# Reshaping a nanobody against a Flavobacterium NTF2 family protein

The starting design is a 126-residue nanobody, modelled with its CDR3 lying across a largely hydrophobic patch on a nuclear transport factor 2 family protein from Flavobacterium, and with CDR1 and CDR2 alongside. All structures and binding changes here are computed predictions, not laboratory measurements.

Target sequence: MKKIALVFICCITLVLNAQEDKAIERDIKATITTFFEGLHTADTLKIQLVCSDDIIIQSVIKPQGENQFKRIVTSKEMFYELINAIPKDAEIEERLLDYKIQVDGGMAHVWTPYEFYMRNELVHTGVNSFQLFKSNKGWKIIYLLDTRHKIELQ

Starting nanobody: QVQLVESGGGLVQAGGSLRLSCAASGNIVPFYTMGWYRQTPGSQRELVATIRRSRGKDAGNTNYVDSVKGRFTISGDNAKNTVYLQMSSLKPEDTAVYYCNLKSDYDVLGIDIDYWGQGTQVTVSS

Modelled complex:
Amino acid sequence: MKKIALVFICCITLVLNAQEDKAIERDIKATITTFFEGLHTADTLKIQLVCSDDIIIQSVIKPQGENQFKRIVTSKEMFYELINAIPKDAEIEERLLDYKIQVDGGMAHVWTPYEFYMRNELVHTGVNSFQLFKSNKGWKIIYLLDTRHKIELQ
Amino acid sequence: QVQLVESGGGLVQAGGSLRLSCAASGNIVPFYTMGWYRQTPGSQRELVATIRRSRGKDAGNTNYVDSVKGRFTISGDNAKNTVYLQMSSLKPEDTAVYYCNLKSDYDVLGIDIDYWGQGTQVTVSS
């Protein structure tokens, strides 16, 4: 009786922990989804809801004809200004191919391979590296670093 | 959204001059390239000249197709978001529809977005 009751209590706690982890990952995915919904509609107010005020935005590229990688640093003001300027008929869509999520308390990292489309034509591919922080107002993106690989034209 | 309005085309005799203008309006990003392309019926649009632009600044790198070097000059008026193509020593083979282009540099997103004017006819008679 005592050993059976202990095993039952352990199984209940394992199930409850698994459900809490799924809820945390769902919330993190929802944060990322909101970010891209804002990008796809050029809605910087929506993007700002899920970004920290001091978000860091950078990219790693290999410029055409060069042997070295280059790091681009973009201020949040420039990032929002450029998004606001995207015409609606550009029909941009970043399609995420996967989510690899790591969580430790109030910190999360999300690795998202992606394809970037304009008017249903593939423009480039890459990976997003998101760092997130759990604030009193929910998960916020505090650092976005991406890579870009241009499509080779024949 | 960006709109481009060309002007200054027309009929001119060989050896003459014309000045094309292209005024840009709308949400112009901080870094962009403006330029002129031309097209004759049955051909692809050909680059003529480009100028790199920054909001609030004039000077930028220029580029020309070989066939117009020394005859055409591209320049900008930052205050009016306007570029000009000064065409001199015009030849019958310069006859074409000339199109203004603005290429927005969204390097943050890894894309460029092209905007095109409606075109202005240049006809050079012999």
């Amino acid at each position: 009786m005592k050993k059976i009751a202990l095993v039952f209590i352990c199984c209940i706690t394992l199930v409850l922990n698994a459900q809490e982890d799924k809820a945390i990952e769902r919330d993190i995915k929802a944060t990322i989804t909101t970010f891209f919904e804002g990008l796809h509609t050029a809605d910087t107010l929506k993007i700002q809801l899920v970004c920290s005020d001091d978000i860091i935005i950078q990219s790693v590229i290999k410029p055409q004809g060069e042997n070295q990688f280059k790091r681009i640093v973009t201020s949040k003001e420039m990032f929002y200004e450029l998004i606001n300027a995207i015409p609606k008929d550009a029909e941009i869509e970043e399609r995420l191919l996967d989510y690899k999520i790591q969580v430790d308390g109030g910190m999360a990292h999300v690795w998202t391979p992606y394809e970037f489309y304009m008017r249903n034509e593939l423009v480039h591919t890459g990976v997003n590296s998101f760092q997130l922080f759990k604030s009193n107002k929910g998960w916020k993106i505090i650092y976005l670093l991406d890579t870009r690989h241009k499509i080779e034209l024949q | 959204q960006v709109q481009l309005v060309e002007s200054g085309g027309g009929l001119v005799q060989a050896g003459g001059s014309l000045r094309l203008s292209c005024a840009a309006s709308g949400n112009i990003v901080p870094f962009y390239t403006m330029g002129w392309y031309r097209q004759t019926p049955g051909s692809q649009r050909e680059l003529v000249a480009t100028i790199r632009r920054s909001r609030g600044k004039d000077a930028g790198n220029t580029n020309y197709v070989d066939s117009v070097k020394g005859r055409f000059t591209i320049s900008g008026d930052n205050a009016k978001n306007t570029v000009y193509l000064q065409m001199s020593s015009l030849k019958p083979e310069d006859t074409a529809v000339y199109y203004c282009n603005l290429k927005s540099d969204y390097d943050v997103l890894g894309i460029d977005i092209d905007y095109w004017g409606q075109g202005t006819q240049v006809t050079v008679s012999s």

Numbering runs sequentially along each chain and follows no antibody scheme. The patch combines a target helix carrying Met78, Phe79, Glu81, Leu82 and Ala85, the following loop with Ile86 and Pro87, and strand residues including Thr74, Phe116 and Met118. In CDR3, binder Tyr106, Val108, Leu109, Ile111, Ile113 and Tyr115 cover this surface, while the loop's backbone hydrogen-bonds to target Arg148 and His124. Binder Asn27, Val29 and Pro30 in CDR1 rest on the helix, and Arg55 in CDR2 pairs with target Glu81.

Each design is made from the running best and compared with it. All mutations are in the binder.

## Asp107→Tyr

Asp107 in CDR3 touches the target through a backbone hydrogen bond to Arg148. With tyrosine here, predicted binding is weaker, and the starting design stays. The variant has no reliable pose, and since tyrosine could in principle make the same backbone bond, the contacts do not explain the loss.

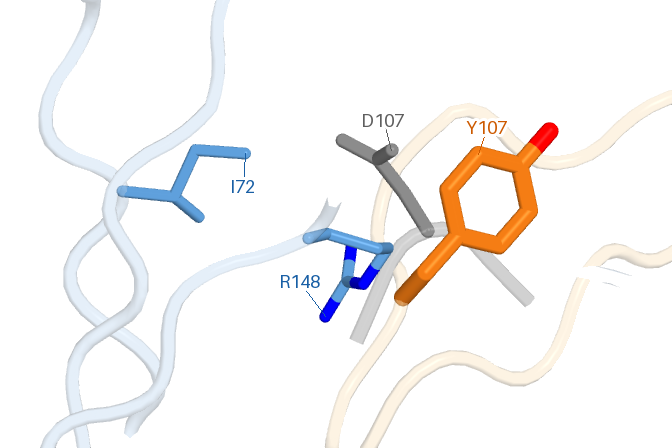
Binder Asp107→Tyr near target Ile72 and Arg148, with the old side chain gray, the new one orange and target residues blue. Dashes in these pictures mark polar contacts in a single prediction; the discussion ignores those that don't recur across predictions.

## Tyr115→Leu

Tyr115, at the end of CDR3, leans on Pro87 in the target loop. Leucine gives lower predicted affinity and no dependable placement. Aromatic rings stack well against proline, so leucine may be a poorer partner, or it may support the base of CDR3 less well.

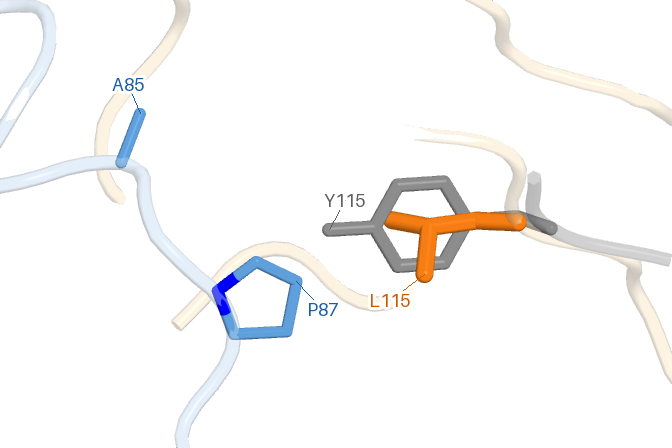
Binder Tyr115→Leu, with target Ala85 and Pro87.

## Asn27→Tyr

Asn27 in CDR1 lies against target Ala85 on the helix. Predicted binding is weaker with tyrosine, and the complex becomes uncertain. The broad, rigid phenol group may be awkward to accommodate here, though that is only a guess.

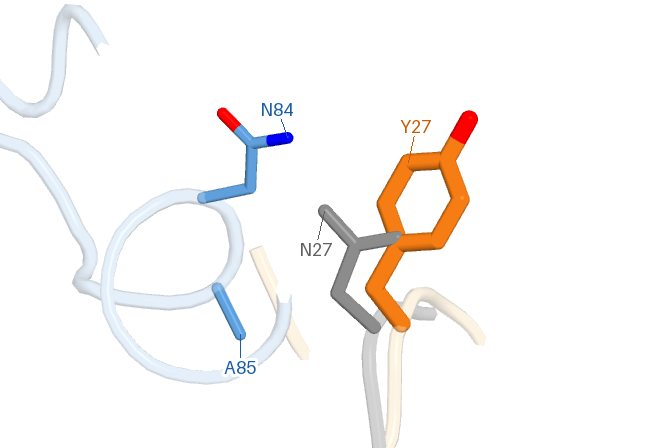
Binder Asn27→Tyr, laid onto the earlier design's pose, beside target Asn84 and Ala85.

## Ser104→Ala

Ser104 in CDR3 has no persistent contact with the target. Removing its hydroxyl makes predicted binding stronger, and this design becomes the running best. Ala104 makes no lasting contact either, so any benefit is presumably indirect, perhaps through the shape that CDR3 prefers.

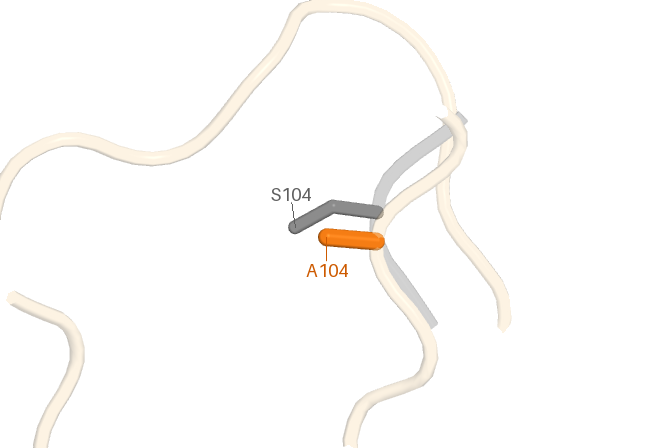
Binder Ser104→Ala, with no target residue close enough to be drawn.

## Ile113→Gly

Ile113 in CDR3 sits against target Pro87. On the Ala104 background, glycine brings a large fall in predicted affinity, and no convincing pose remains. Glycine both removes the hydrophobic side chain and loosens the backbone, and either could unsettle this end of the loop.

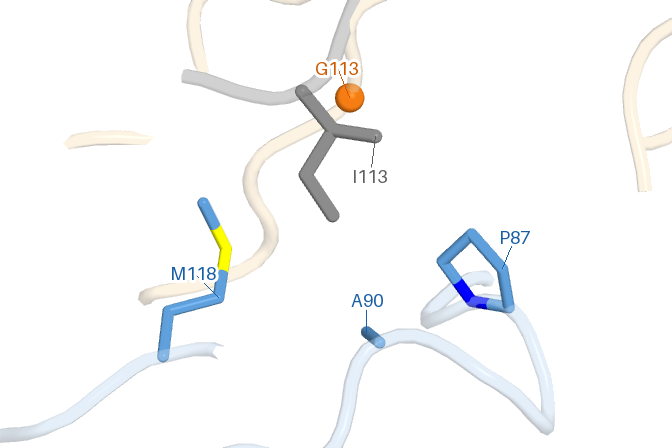
Binder Ile113→Gly, laid onto the earlier design's pose, with target Pro87, Ala90 and Met118.

## Asn27→Arg

Here arginine replaces the CDR1 asparagine that touches target Ala85. Predicted binding is essentially unchanged, and the running best keeps Asn27. Arg27 lies against the same alanine, probably because its flexible stem can supply that modest contact while the charge stays in solvent.

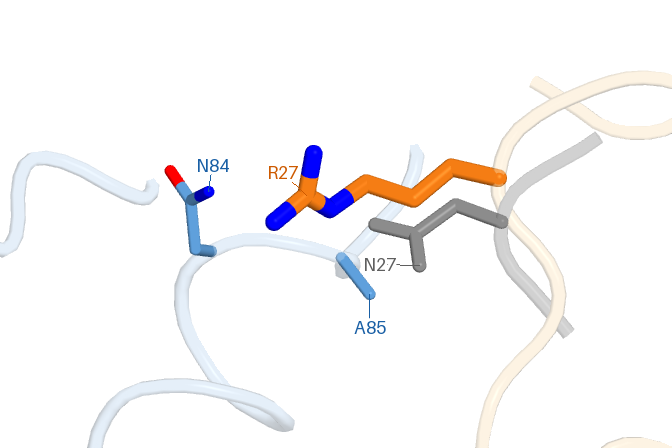
Binder Asn27→Arg, next to target Asn84 and Ala85.

## Tyr106→Lys

Tyr106 in CDR3 covers target Leu82, Ala85 and Ile86 and hydrogen-bonds to the backbone of Ala85. Lysine makes predicted binding far weaker, leaving no trustworthy pose. The likely problem is a charged group on a nonpolar surface, where it would have to shed water without gaining an acidic partner.

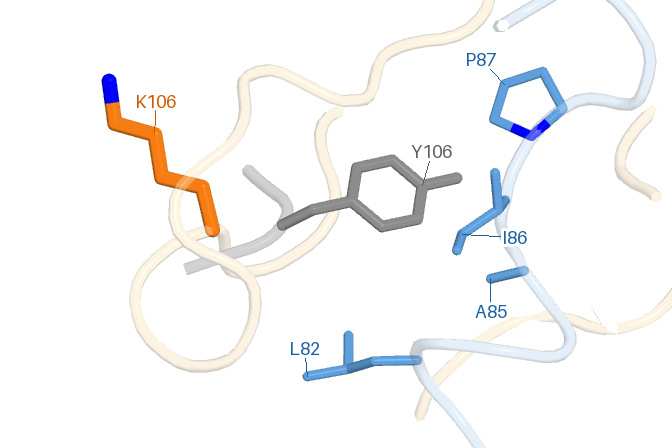
Binder Tyr106→Lys, with target Leu82, Ala85, Ile86 and Pro87.

## Ile111→Gly

In the running best, CDR3 residue Ile111 nestles against Phe116 and Val123 on the target's strands. Predicted affinity is much lower with glycine, and the binder cannot be placed with confidence. Deleting the side chain probably leaves this hydrophobic spot uncovered and makes the loop more flexible.

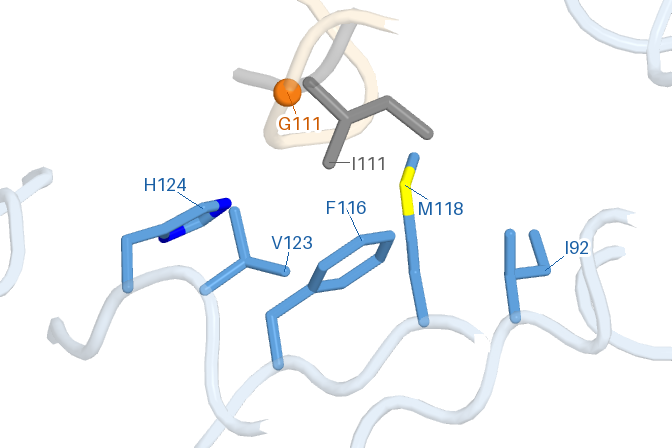
Binder Ile111→Gly among target Ile92, Phe116, Met118, Val123 and His124.

## Pro30→Ser

Pro30 in CDR1 rests on Met78 of the target helix. The serine design has weaker predicted binding. Ser30 only grazes target Met78 and Glu81, which suggests that proline's nonpolar ring, and perhaps the rigidity it gives CDR1, helps seat the loop on the helix.

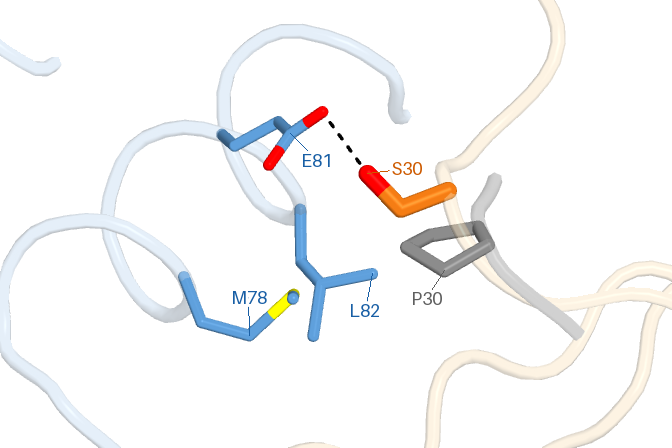
Binder Pro30→Ser, with target Met78, Glu81 and Leu82.

## Arg55→Gly + Leu109→Asp

Arg55 in CDR2 forms a salt bridge with target Glu81, while Leu109 in CDR3 touches target Ile86 and hydrogen-bonds through its backbone to His124. Together the mutations make predicted affinity far lower, with no reliable pose. One removes a charge pair and the other puts a carboxylate into largely hydrophobic surroundings. Either could hurt, and this design cannot divide the blame.

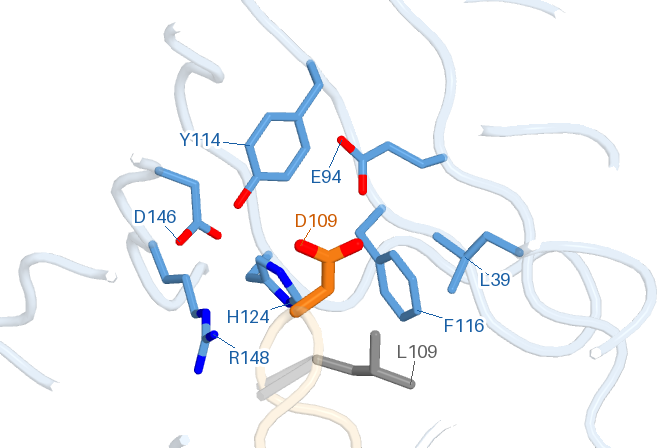
Binder Leu109→Asp, with target Leu39, Glu94, Tyr114, Phe116, His124, Asp146 and Arg148.

## Arg55→Met

This time the arginine paired with target Glu81 changes alone, to a long but uncharged side chain. Predicted binding is weaker. Met55 finds no consistent contact with the target, so the salt bridge appears to contribute in this background. The loss is smaller than in the double mutant, hinting that Asp109 adds a cost there, although glycine and methionine are not equivalent.

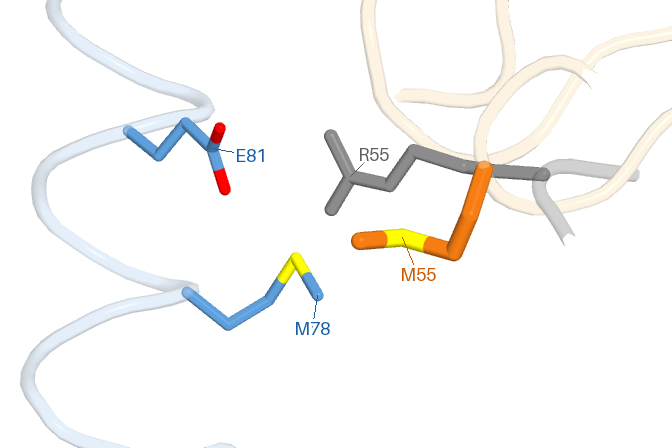
Binder Arg55→Met, near target Met78 and Glu81.

## Asn27→His + Ile111→Arg

Asn27 touches target Ala85, and Ile111 lies on target Phe116 and Val123. Changing both gives much weaker predicted binding and an uncertain complex. Arg111 is the natural suspect, since it brings a charge to a hydrophobic spot already sensitive to glycine, but the pair alone cannot establish that.

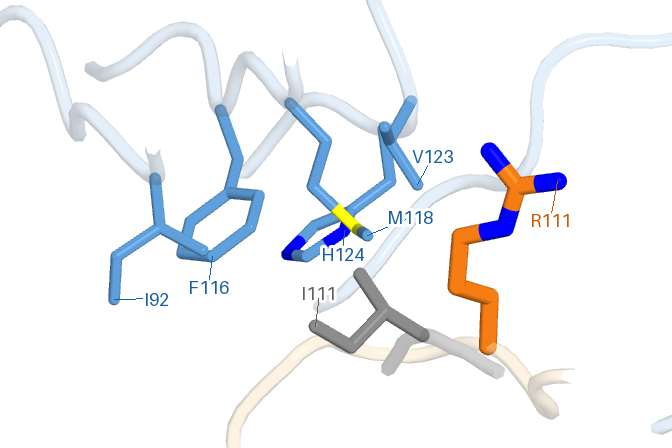
Binder Ile111→Arg, with target Ile92, Phe116, Met118, Val123 and His124.

## Tyr106→Pro

Proline now replaces the tyrosine that spans target Leu82, Ala85 and Ile86 and bonds to the Ala85 backbone. Predicted affinity is far lower, and no credible pose emerges. Although nonpolar, proline has little reach and restricts the backbone, so it may distort CDR3 just before the residues that bond to target Arg148.

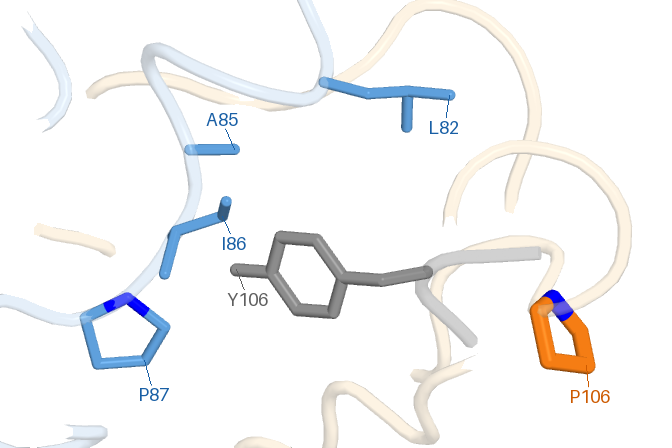
Binder Tyr106→Pro, with target Leu82, Ala85, Ile86 and Pro87.

## Asp107→Tyr with Ala104 present

Asp107 still offers only its backbone hydrogen bond to target Arg148, but the running best now carries Ala104. Here tyrosine makes predicted binding stronger, and the design becomes the running best.

Tyr107 keeps the backbone bond and lays its ring against target Ile72, Thr74, Met78 and Leu82. Binder Leu109 also gains contact with target Leu39 and Phe116. The gain plausibly comes from covering nonpolar surface that aspartate leaves unused. The same mutation lowers predicted affinity with Ser104, so the loop's background may matter, though variability in the prediction could also contribute.

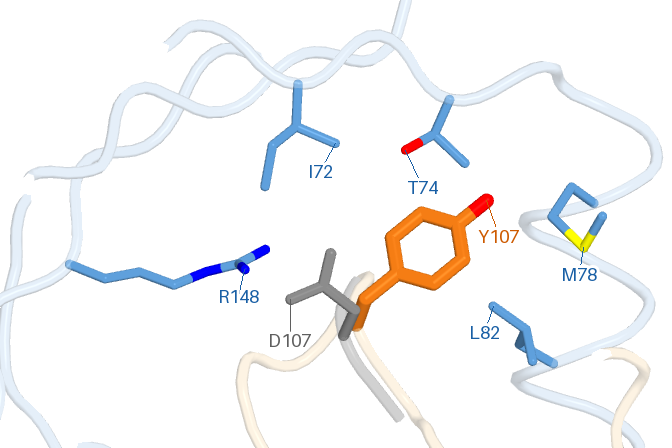
Binder Asp107→Tyr, with target Ile72, Thr74, Met78, Leu82 and Arg148.

## Tyr106→Phe + Tyr107→Ile

Tyr106 covers target Leu82, Ala85 and Ile86 and bonds to the Ala85 backbone, while Tyr107 spans Ile72, Thr74, Met78 and Leu82 and bonds to Arg148. With both replaced, predicted affinity is about the same, and the running best keeps its tyrosines.

Phe106 retains the packing without the hydrogen bond. Ile107 keeps the Arg148 backbone bond but packs only against Ile72. Neither hydroxyl seems essential, and other hydrophobic shapes appear acceptable, although opposing effects could be cancelling.

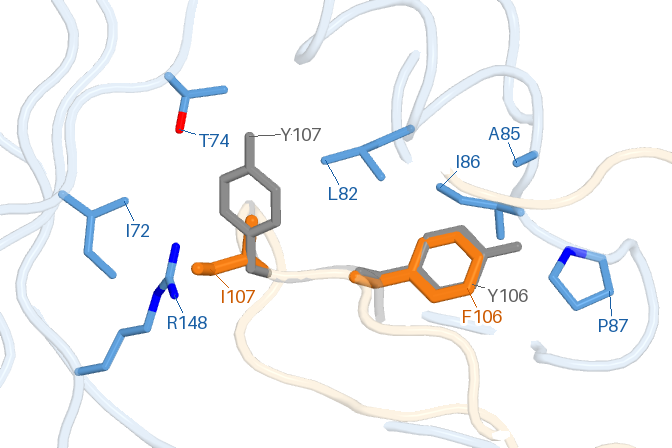
Binder Tyr106→Phe + Tyr107→Ile, with target Ile72, Thr74, Leu82, Ala85, Ile86, Pro87 and Arg148.

## Pro30→Glu

Pro30 now contacts both Met78 and Glu81 on the target helix. Glutamate gives lower predicted affinity. Glu30 still reaches Met78 but loses Glu81, and neighbouring binder Phe31 comes away from Met78. Repulsion between the glutamates may play a part, but serine is also unfavorable, so losing proline's shape is the simpler shared explanation.

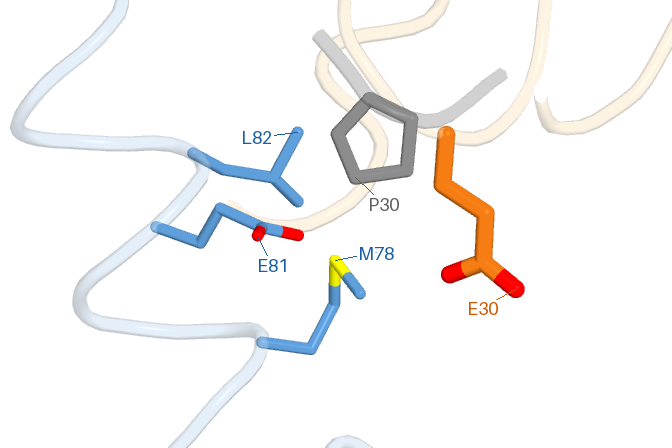
Binder Pro30→Glu, with target Met78, Glu81 and Leu82.

## Asn27→His

In the current running best, Asn27 touches target Ala85 and hydrogen-bonds to the backbone of Asn84. Histidine leaves predicted binding much as it is and is not carried forward. His27 keeps the Ala85 contact without the hydrogen bond, which therefore seems to add little. This tolerance also points toward Arg111 as the trouble in the earlier pair, although the background differs.

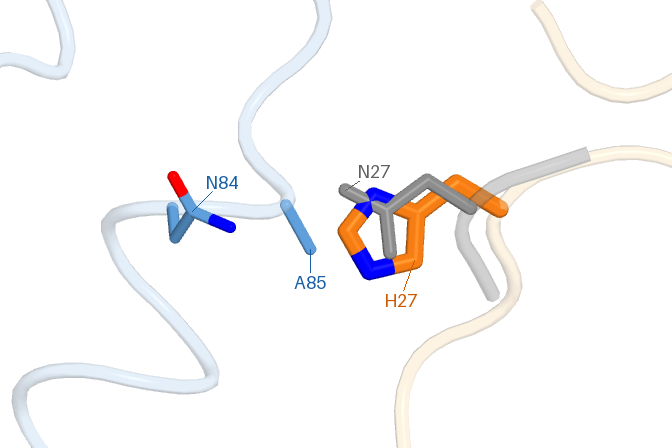
Binder Asn27→His, beside target Asn84 and Ala85.

## Tyr106→Ile + Asp112→Asn

Tyr106 lies over target Leu82, Ala85 and Ile86 with its hydrogen bond to the Ala85 backbone, and Asp112 in CDR3 just brushes target Met118. Predicted affinity is higher with the pair, which becomes the running best.

Ile106 holds Leu82 and Ile86 but gives up Ala85, and Asn112 remains only marginally in touch with Met118. Binder Leu109 trades target Ile86 for Ile83, and Ile111 picks up Met118. Meanwhile binder Phe31 leaves Met78, and the salt bridge from Arg55 to Glu81 disappears. A compact residue at 106 may let CDR3 settle better, or removing the charge at 112 may help. Neither mutation is tested alone, so the credit belongs to the pair.

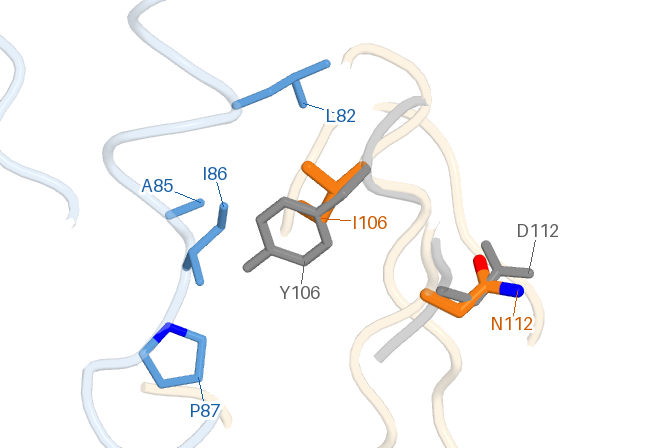
Binder Tyr106→Ile + Asp112→Asn, with target Leu82, Ala85, Ile86 and Pro87.

## The best design

The best design overall carries Ser104→Ala + Tyr106→Ile + Asp107→Tyr + Asp112→Asn, all in CDR3. Its predicted binding is far stronger than the starting design's, and the modelled interface is moderately confident.

Final nanobody: QVQLVESGGGLVQAGGSLRLSCAASGNIVPFYTMGWYRQTPGSQRELVATIRRSRGKDAGNTNYVDSVKGRFTISGDNAKNTVYLQMSSLKPEDTAVYYCNLKADIYVLGINIDYWGQGTQVTVSS

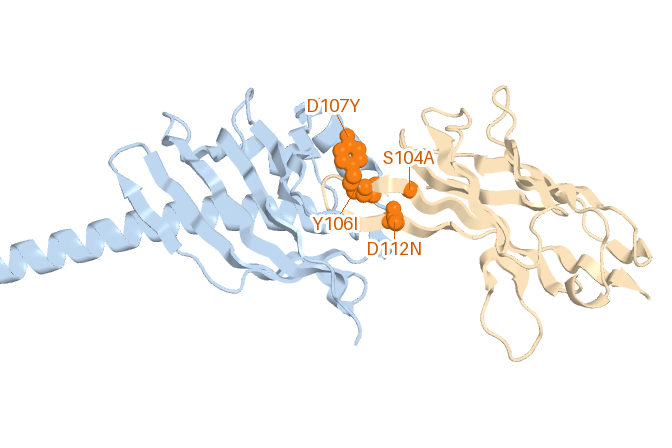
The final complex, with the target pale blue, the binder pale orange and side chains that differ from the start as orange spheres.

## What this target wants from a binder

The predictions favor a hydrophobic CDR3 anchored by its backbone, with binder residues 107 and 108 bonding to target Arg148 and residue 109 to His124. Position 106 suits a substantial nonpolar side chain over target Leu82 and Ile86, with isoleucine, alongside Asn112, in the best design. Position 107 favors tyrosine over target Ile72, Thr74 and Leu82 once Ala104 is present, and isoleucine is tolerated together with Phe106.

Aliphatic residues complete the modelled core. Binder Val108, never varied, meets target Thr74, Phe79 and Leu82, and Leu109 meets Leu39, Ile83 and Phe116. Binder Ile111 covers target Phe116 and Met118, and Ile113 covers Pro87.

Around this core, the predictions favor keeping binder Pro30 against the helix, beside Val29. Binder Arg55 and Tyr115 each do better than the replacements tried earlier, though neither holds a steady contact in the final model. Position 27 accepts asparagine, arginine or histidine, while tyrosine fares worse. The largest predicted losses argue against glycine at 111 or 113, lysine or proline at 106 and, on the less direct evidence of paired mutations, a charge at 109 or 111.